Target: sulfurtransferase from Microbulbifer (the sequence may be one domain of it): MYSNLENPPWQLIDARDRQRFAGTEEPLDPIAGHIPTAINKPWRGVTRDDGRLKSRDELLFHWQDIPADDRLVNYCGSGVTACVNLFSLHLIGRTDALLYPGSWSDWCAHIIHPQEADVAG
Starting design, an 81-residue minibinder and the first incumbent: SPEIREIARVLRRVLARLSRRADESLLAAMARESESGDVDLLAILRSYFGQILAPQNYEEAQERVDSFSPEEFRELVDAAF

Predicted complex (target, then binder):
């Protein structure tokens, strides 16, 4: 059934709040929006109202809409809150999940300064 | 809030200057607390903010963050990160 999953598809996961993801609010970065193809899973969603991390069963439910065989790459604005999503994924057994440390701020820099990013002789 | 936005700018500048990545500190803290079975994520984030602000002499910002309610602190996190 799963004999050909050596290169599973990947999925960007954006840990920022919904308003920043949608581009309706952008307090600090020069471009509003999100990285193309990303799905928004705000970091608050892995927490309970008291600020403690959700239980393993609650996290399984929270992440159930993300395909089990996708390789997940987590980001946020600057690489901090993506660590929250990453840790929650590790707790439910998705230990191959990754982090994009530069996140949205680095993505914006590449859009604004493409010559610096694309200097190829 | 204009105040939260200003503090978020300070945090963003501090993060840009760090030699050590956030994932090393935060993942270790969450892993340590998970050994006891209950991870207080907001407390971990508050402690992390203190760790990065104290060496940079942003005492005013640190005192303001320490005084934030849980919801004000969540708003700061959402604005900065």
């Amino acid at each position: 059934m799963y004999s050909n999953l050596e290169n599973p598809p990947w999925q960007l996961i954006d840990a920022r709040d919904r308003q920043r993801f949608a581009g309706t609010e952008e307090p600090l970065d020069p471009i509003a929006g999100h990285i193309p193809t990303a799905i928004n899973k705000p970091w608050r969603g892995v927490t309970r109202d008291d600020g403690r991390l959700k239980s393993r069963d609650e996290l399984l439910f929270h992440w159930q809409d993300i395909p089990a065989d996708d390789r997940l790459v987590n980001y946020c604005g600057s690489g901090v809150t993506a660590c929250v999503n990453l840790f929650s994924l590790h707790l439910i057994g998705r230990t191959d999940a990754l982090l994009y440390p530069g996140s949205w701020s680095d993505w914006c820099a590449h859009i604004i300064h493409p010559q610096e990013a694309d200097v190829a002789g | 809030s204009p105040e939260i936005r200003e503090i978020a700018r300070v945090l963003r500048r501090v993060l840009a200057r760090l030699s050590r990545r956030a994932d090393e500190s935060l993942l270790a803290a969450m892993a340590r607390e998970s050994e006891s079975g209950d991870v207080d994520l907001l407390a971990i984030l508050r402690s992390y903010f203190g760790q990065i602000l104290a060496p940079q002499n942003y005492e005013e910002a640190q005192e303001r963050v320490d005084s934030f309610s849980p919801e004000e602190f969540r708003e700061l996190v959402d604005a900065a990160f």

Every structure and every ranking below comes from computed structure prediction; none of it has been measured in a laboratory.

What happens to the starting design with lysine in place of Ala8 and isoleucine in place of Met30? Ala8, in the binder's first helix, only grazes the target's Leu28. Met30, in the second helix, packs against the target's Cys83, Val84 and Phe87.

Prediction: The mutant ranks far worse, and the incumbent stays. Neither new side chain is placed reliably, so there are no new contacts to interpret, and the two edits cannot be told apart.

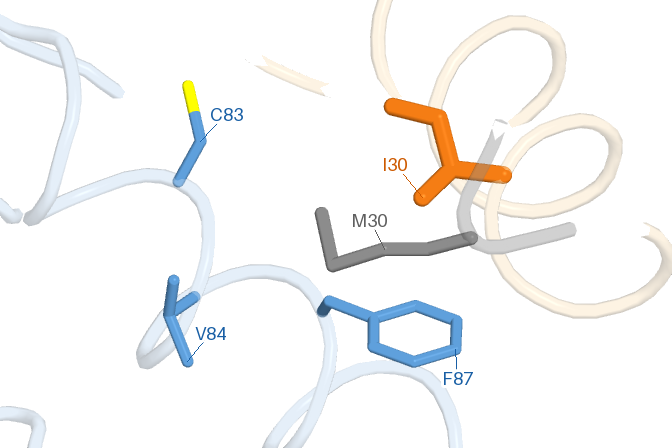
Close-up of isoleucine in place of Met30 near the target's Cys83, Val84 and Phe87, with the old side chain gray, the new one orange and the target's residues blue. Dashes in these pictures mark polar contacts in a single prediction; the description keeps to bonds found in a majority of the models.

What does phenylalanine in place of Leu26 do? This second-helix leucine rests on the target's Val80 and Cys83.

Prediction: Predicted affinity decreases sharply, and the edit is dropped. Phe26 still reaches Val80 and Cys83 and even adds Val84, so the contacts do not explain the fall. The larger ring may simply fit poorly, though that is only an inference.

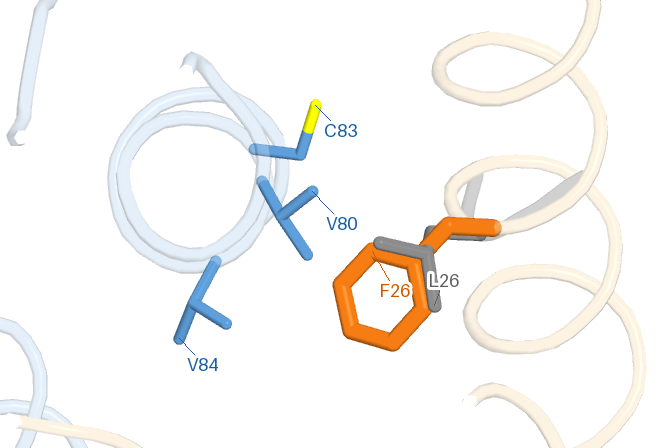
Close-up of phenylalanine in place of Leu26, with the target's Val80, Cys83 and Val84.

How does the design respond to histidine in place of Asp23? The aspartate, also in the second helix, lies against the target's Leu99.

Prediction: The edit is computed to be favorable, and His23 joins the incumbent. It packs on the target's Gly79, Val80 and Cys83, while Leu26 gives up Val80 and Phe81 loses a backbone hydrogen bond with Ser78. A likely reason is that an aromatic ring suits this largely nonpolar surface better than a negative charge.

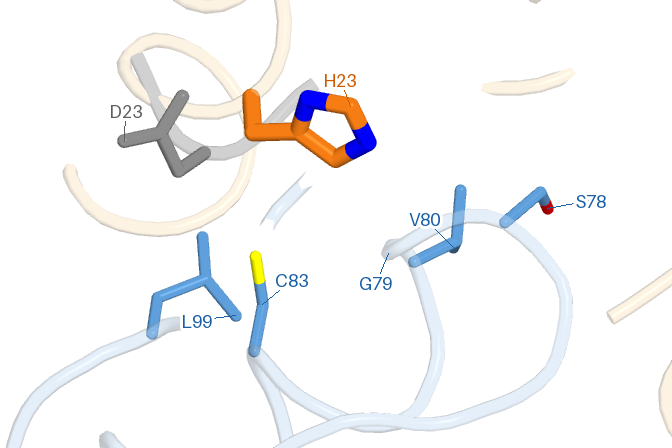
Close-up of histidine in place of Asp23, with the target's Ser78, Gly79, Val80, Cys83 and Leu99.

What if leucine replaces Met30, proline replaces Asp38 and arginine replaces Glu71? Met30 touches the target's Cys83, Val84 and Phe87. Asp38, in a loop, packs on and forms a salt bridge with the target's Arg52; Glu71, in the fifth helix, pairs with Arg44.

Prediction: The modelled interaction gets much weaker, so all three edits are discarded. Leu30 keeps only Phe87, Pro38 touches Arg52 without the salt bridge, and Arg71 finds no lasting partner. Losing two opposite-charge pairings probably hurts, but the edits are not separated.

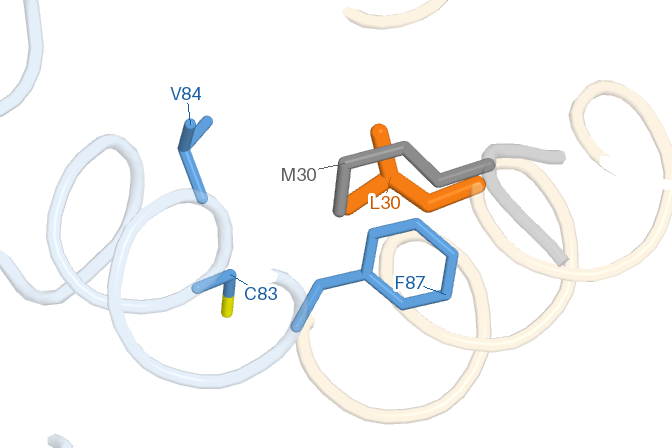
Close-up of leucine in place of Met30, with the target's Cys83, Val84 and Phe87.

Can alanine stand in place of Leu42? This third-helix leucine packs on the target's Trp43 and Gly51 and shares a backbone hydrogen bond with Gly51.

Prediction: The mutant ranks worse, and Leu42 remains. Ala42 only brushes Gly51, and neighboring Leu41 also loses Trp43 and its backbone bond to Gly51. The short side chain probably leaves too little nonpolar surface to cover the tryptophan.

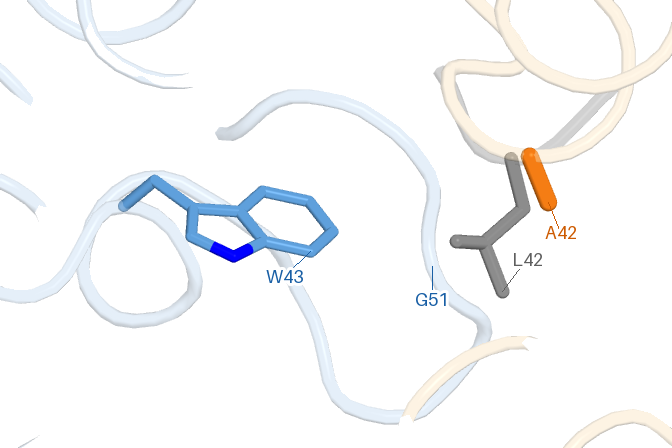
Close-up of alanine in place of Leu42, with the target's Trp43 and Gly51.

What follows from tryptophan in place of Leu26, methionine in place of Leu45 and tryptophan in place of Val77? Leu26 packs on the target's Cys83; Leu45, in the third helix, and Val77, in the fifth, both pack on Trp43.

Prediction: Predicted affinity decreases by a wide margin, and the incumbent is unchanged. The model settles on no trustworthy placement for this mutant. Two tryptophans may be too bulky for the space, but no single edit can be blamed.

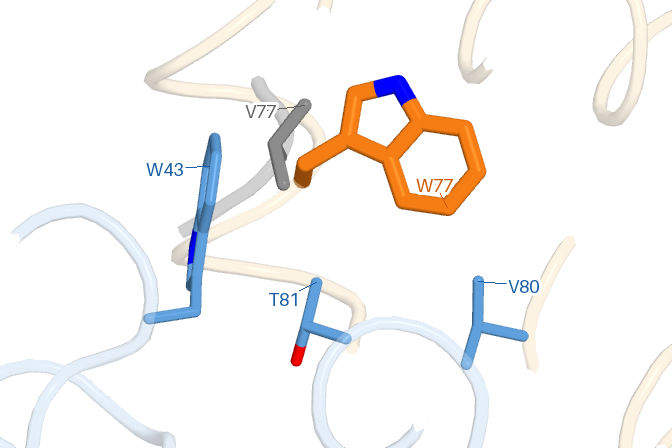
Close-up of tryptophan in place of Val77, with the target's Trp43, Val80 and Thr81.

What does leucine in place of Arg12 change? The arginine, in the first helix, packs on the target's Leu28 and Ser78 and forms a salt bridge with Asp29.

Prediction: The edit is computed to be unfavorable, and Arg12 stays. Leu12 still covers Leu28, and two new backbone hydrogen bonds appear near the binder's end. The lost charge pairing with Asp29 is the likely cost.

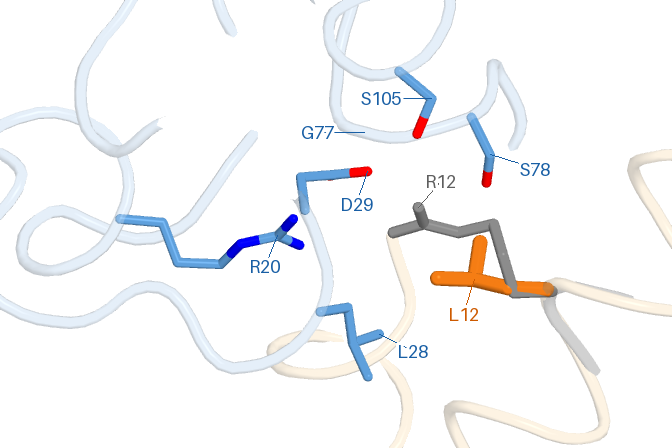
Close-up of leucine in place of Arg12, with the target's Arg20, Leu28, Asp29, Gly77, Ser78 and Ser105.

How does the second helix fare with lysine in place of His23, tyrosine in place of Leu27 and phenylalanine in place of Met30? His23 packs on the target's Gly79, Val80 and Cys83, Leu27 on Cys83 and Leu86, and Met30 on Cys83, Val84 and Phe87.

Prediction: This mutant ranks worse, and none of its edits is kept. Lys23 swaps its packing for a side-chain hydrogen bond to the backbone of Ser78. Tyr27 leaves Cys83 for Phe87 and His90, with a hydrogen bond to His90, while Phe30 keeps its predecessor's contacts. Placing a charged lysine on a mostly nonpolar patch may contribute.

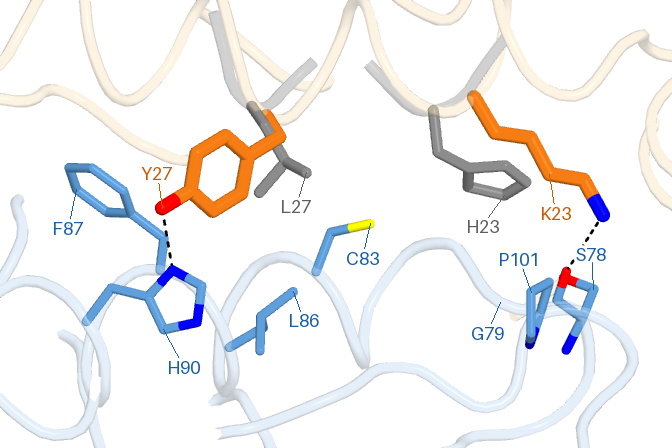
Close-up of lysine in place of His23 and tyrosine in place of Leu27, with the target's Ser78, Gly79, Cys83, Leu86, Phe87, His90 and Pro101.

What if leucine replaces His23, asparagine replaces Asp40 and phenylalanine replaces Arg74? His23 packs on the target's Gly79, Val80 and Cys83; Asp40, in a loop, forms a salt bridge with Arg52. Arg74, in the fifth helix, lies against Arg44 despite the like charge, and its side chain hydrogen-bonds to the backbone of Asp49.

Prediction: The modelled interaction gets far weaker, and the incumbent holds. The binder takes up a different pose in which Leu23 and Phe74 have no steady contact and Asn40 barely meets Gly51. With the whole pose altered, the contacts cannot show which edit matters.

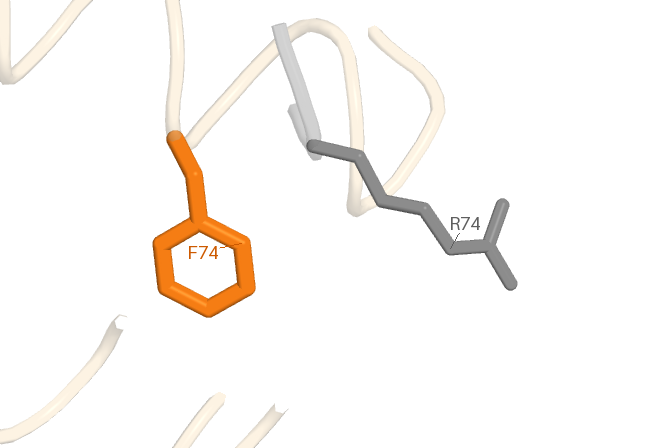
Close-up of phenylalanine in place of Arg74, with the old binder laid onto the new pose and no target residue close enough to be drawn.

What do methionine in place of Leu41 and glutamine in place of Pro70 bring? Leu41, in the third helix, packs on the target's Trp43 and Val84 and shares a backbone hydrogen bond with Gly51. Pro70, in the fifth, has no steady contact.

Prediction: Predicted affinity increases, and both edits enter the incumbent. Met41 keeps Val84 and the backbone bond, trading Trp43 for Thr47 and Leu53. Gln70 packs on Asp50, and its side chain hydrogen-bonds to the backbone of Asp49. A polar side chain reaching a polar loop may help, though the pair is untested separately.

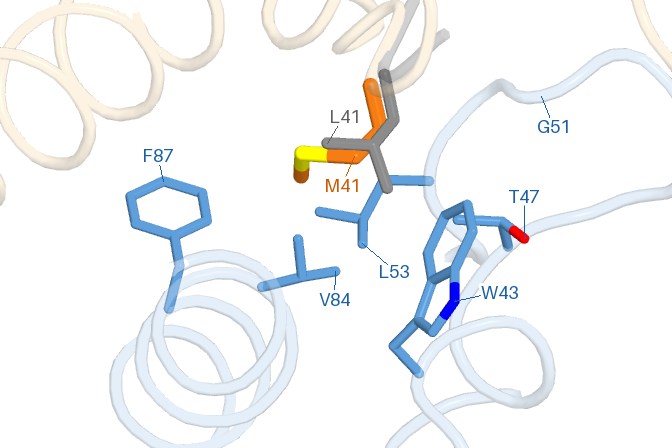
Close-up of methionine in place of Leu41, with the target's Trp43, Thr47, Gly51, Leu53, Val84 and Phe87.

Does methionine in place of Arg12 suit the first helix? The arginine packs on the target's Leu28 and pairs with Asp29, although Arg20, of like charge, is nearby.

Prediction: The mutant ranks worse, so Arg12 is retained. Met12 keeps Leu28, and Phe81 gains a backbone hydrogen bond with Ser78. Once more, the missing salt bridge to Asp29 is the probable loss.

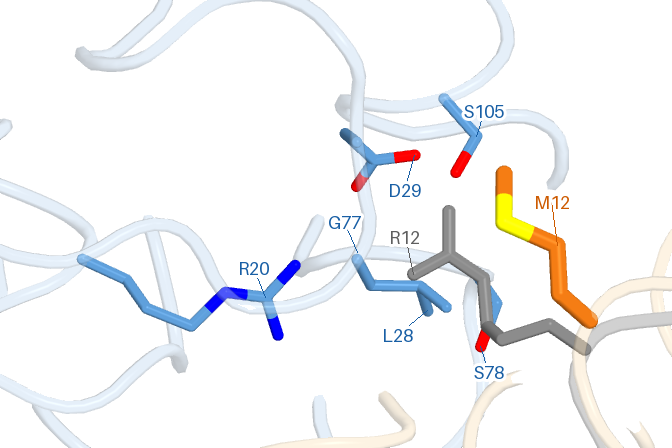
Close-up of methionine in place of Arg12, with the target's Arg20, Leu28, Asp29, Gly77, Ser78 and Ser105.

What comes of valine in place of Leu15, phenylalanine in place of Tyr48 and threonine in place of Ala79? Leu15, in the first helix, and Tyr48, in the third, pack on the target's Val80. Ala79, in the fifth, grazes Arg20, Pro27 and Leu28.

Prediction: The trio is computed to be favorable, and all three edits are carried forward. Val15 and Phe48 still rest on Val80; Thr79 packs on Pro27, and its backbone hydrogen-bonds to Arg20. The slightly larger threonine may fill space beside Pro27, but the gain cannot be assigned to one edit.

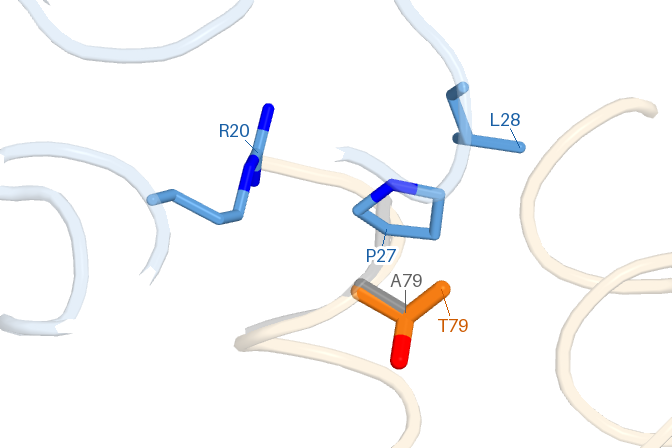
Close-up of threonine in place of Ala79, with the target's Arg20, Pro27 and Leu28.

How does the incumbent take methionine in place of Leu26, lysine in place of Arg74 and tyrosine in place of Glu75? Leu26 packs on the target's Val80 and Cys83. Arg74 lies on Arg44, its side chain hydrogen-bonding to the backbones of Arg48 and Asp49, while Glu75 barely meets Arg44.

Prediction: Predicted affinity decreases, and the incumbent stands. Met26 and Tyr75 keep their predecessors' contacts, but Lys74 reaches only the backbone of Asp49. That lost hydrogen bond may matter; the combination leaves it uncertain.

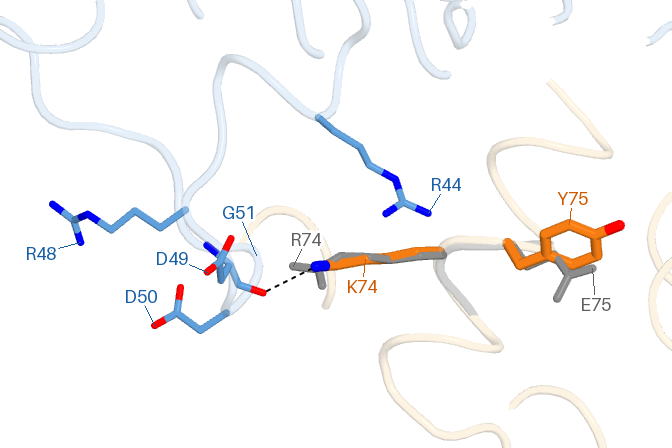
Close-up of lysine in place of Arg74 and tyrosine in place of Glu75, with the target's Arg44, Arg48, Asp49, Asp50 and Gly51.

What if leucine replaces both Ala8 and Arg12, and arginine replaces Ala80? Ala8 grazes the target's Leu28, Arg12 packs on Leu28 and pairs with Asp29, and Ala80, near the binder's end, lightly touches Arg20, Leu28 and Ser78.

Prediction: The mutant ranks far worse, and its edits are set aside. Leu8 has no steady partner, Leu12 keeps only Leu28, and the side chain of Arg80 hydrogen-bonds to the backbone of Pro27. Losing the Asp29 salt bridge is again a plausible part of the cost, not a proven whole.

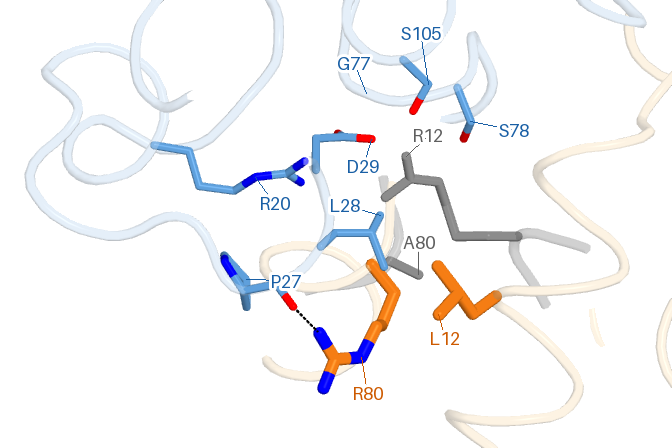
Close-up of leucine in place of Arg12 and arginine in place of Ala80, with the target's Arg20, Pro27, Leu28, Asp29, Gly77, Ser78 and Ser105.

What is the effect of glutamate in place of Arg9, methionine in place of Arg12 and phenylalanine in place of Leu27? Arg9 packs on the target's Leu28, Arg12 on Leu28 with a salt bridge to Asp29, and Leu27 on Cys83 and Leu86.

Prediction: The modelled interaction gets weaker, and the incumbent remains. Glu9 and Met12 still touch Leu28, while Phe27 exchanges Cys83 for Phe87 and His90. The first helix loses positive charge close to Asp29, which probably hurts.

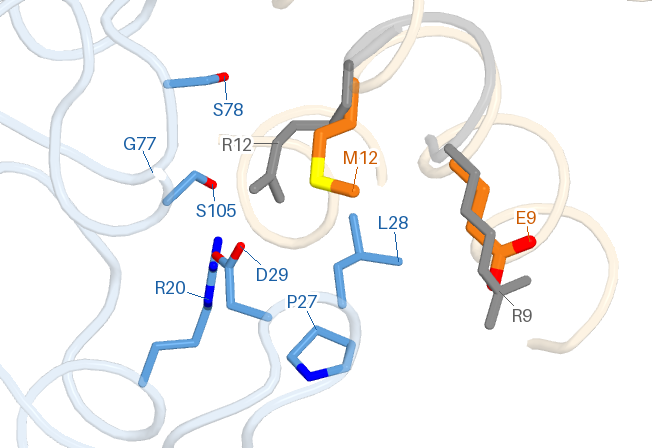
Close-up of methionine in place of Arg12 and glutamate in place of Arg9, with the target's Arg20, Pro27, Leu28, Asp29, Gly77, Ser78 and Ser105.

Where do isoleucine in place of Arg12, phenylalanine in place of Met41 and tyrosine in place of Phe81 lead? Arg12 packs on the target's Leu28 and pairs with Asp29; Met41 packs on Thr47 and Val84. Phe81, the binder's last residue, packs on Val80 and Thr81 and makes backbone hydrogen bonds with Gly77 and Thr81.

Prediction: This set is computed to be strongly unfavorable, and nothing is carried over. Ile12, Phe41 and Tyr81 all gain packing, yet the Asp29 salt bridge and some backbone hydrogen bonds vanish. More contact evidently does not guarantee a better ranking.

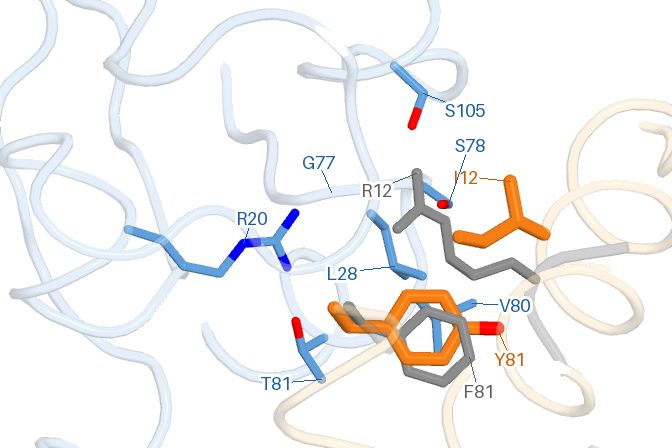
Close-up of tyrosine in place of Phe81 and isoleucine in place of Arg12, with the target's Arg20, Leu28, Gly77, Ser78, Val80, Thr81 and Ser105.

What happens with glutamine in place of Arg12, glutamine in place of Leu27, proline in place of Leu42 and asparagine in place of Leu45? Arg12 pairs with the target's Asp29, Leu27 packs on Cys83 and Leu86, and Leu42 and Leu45 pack on Trp43, with Leu42 also bonded through its backbone to Gly51.

Prediction: Predicted affinity decreases greatly, and the incumbent is untouched. No dependable placement emerges. Proline tends to disrupt helices, and polar side chains replace nonpolar ones, so several causes are possible.

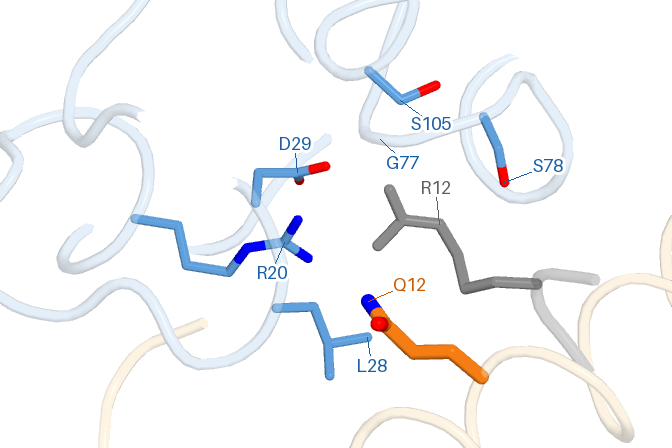
Close-up of glutamine in place of Arg12, with the variant laid onto the earlier design's pose and the target's Arg20, Leu28, Asp29, Gly77, Ser78 and Ser105 drawn.

What does leucine in place of Met30 do by itself? The methionine packs on the target's Cys83, Val84 and Phe87.

Prediction: The mutant ranks about level with the incumbent, which keeps Met30. Leu30 holds only Phe87, so the lost contacts are not reflected in the ranking. Both side chains are nonpolar and similar in size, which may be why either is tolerated.

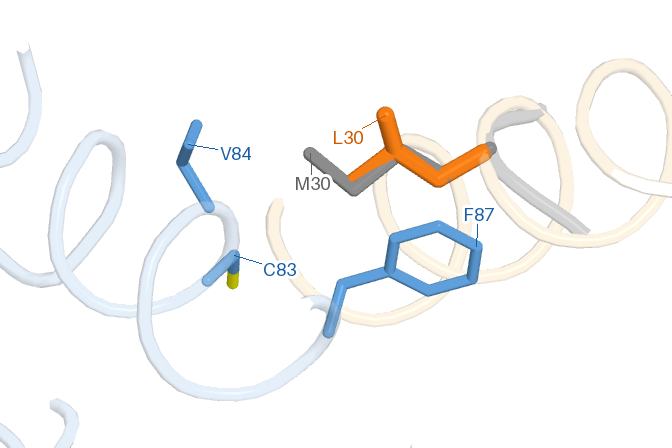
Close-up of leucine in place of Met30, with the target's Cys83, Val84 and Phe87.

What result do histidine in place of Ala16, phenylalanine in place of Leu45, glycine in place of Asn57 and phenylalanine in place of Arg74 give? Ala16, in the first helix, and Asn57, in a loop, have no steady contact. Leu45 packs on the target's Trp43; Arg74 lies on Arg44 and hydrogen-bonds to the backbones of Arg48 and Asp49.

Prediction: The mutant ranks better, and all four edits are adopted. His16 hydrogen-bonds to Ser105, Phe45 packs on Trp43, Val80 and Val84, and Phe74 on Trp43, Arg44 and Gly51; Gly57 still touches nothing. Leu42 loses Trp43 and its backbone bond to Gly51. Added aromatic surface around Trp43 may outweigh that, though the edits are not isolated.

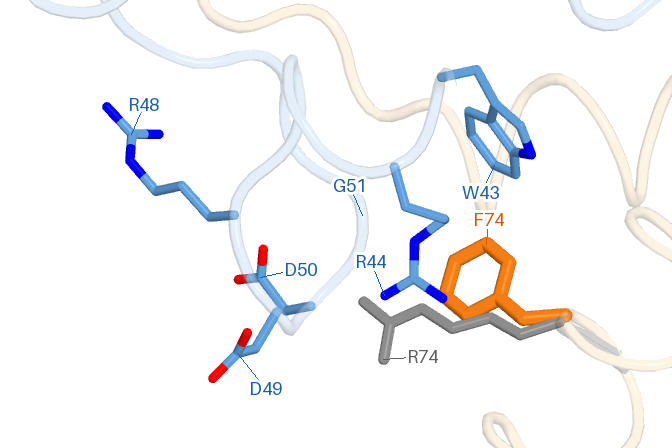
Close-up of phenylalanine in place of Arg74, with the target's Trp43, Arg44, Arg48, Asp49, Asp50 and Gly51.

This last mutant is the overall best, and it ranks far better than the starting design: SPEIREIARVLRRVVHRLSRRAHESLLAAMARESESGDVDMLAIFRSFFGQILAPQGYEEAQERVDSFSQEEFFELVDTAF

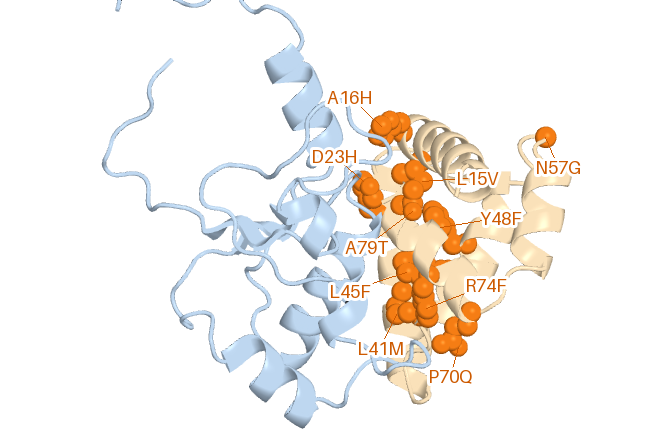
The whole final complex, with the target pale blue, the binder pale orange and the side chains that differ from the start shown as orange spheres.

What, then, does this target want from a binder?

Prediction: The computations favor a positive charge at position 12, where arginine pairs with the target's Asp29. Leucine and methionine each rank worse there alone, although both still cover Leu28. Along the second helix, the surface formed by Val80, Cys83, Val84, Leu86 and Phe87 favors nonpolar side chains of moderate size: leucine at 26 and 27, and methionine or leucine at 30. Phenylalanine at 26 is strongly disfavored by itself; the larger or polar replacements at 27 also fall, but only in combinations. At 23, histidine is favored over aspartate, while lysine and leucine fail only alongside other edits.

Around Trp43, the predictions favor nonpolar cover from positions 41, 45, 74 and 77. Leucine at 42 outranks alanine, even though its own contacts thin out in the final design. Phenylalanine at 74 belongs to both a failing and a winning set, so its value depends on the rest of the design. Glutamine at 70, reaching Asp49 and Asp50, and histidine at 16, reaching Ser105, are promising but untested alone. The things to avoid are giving up the Asp29 pairing, crowding position 26, and trusting added contacts as proof of a better binder.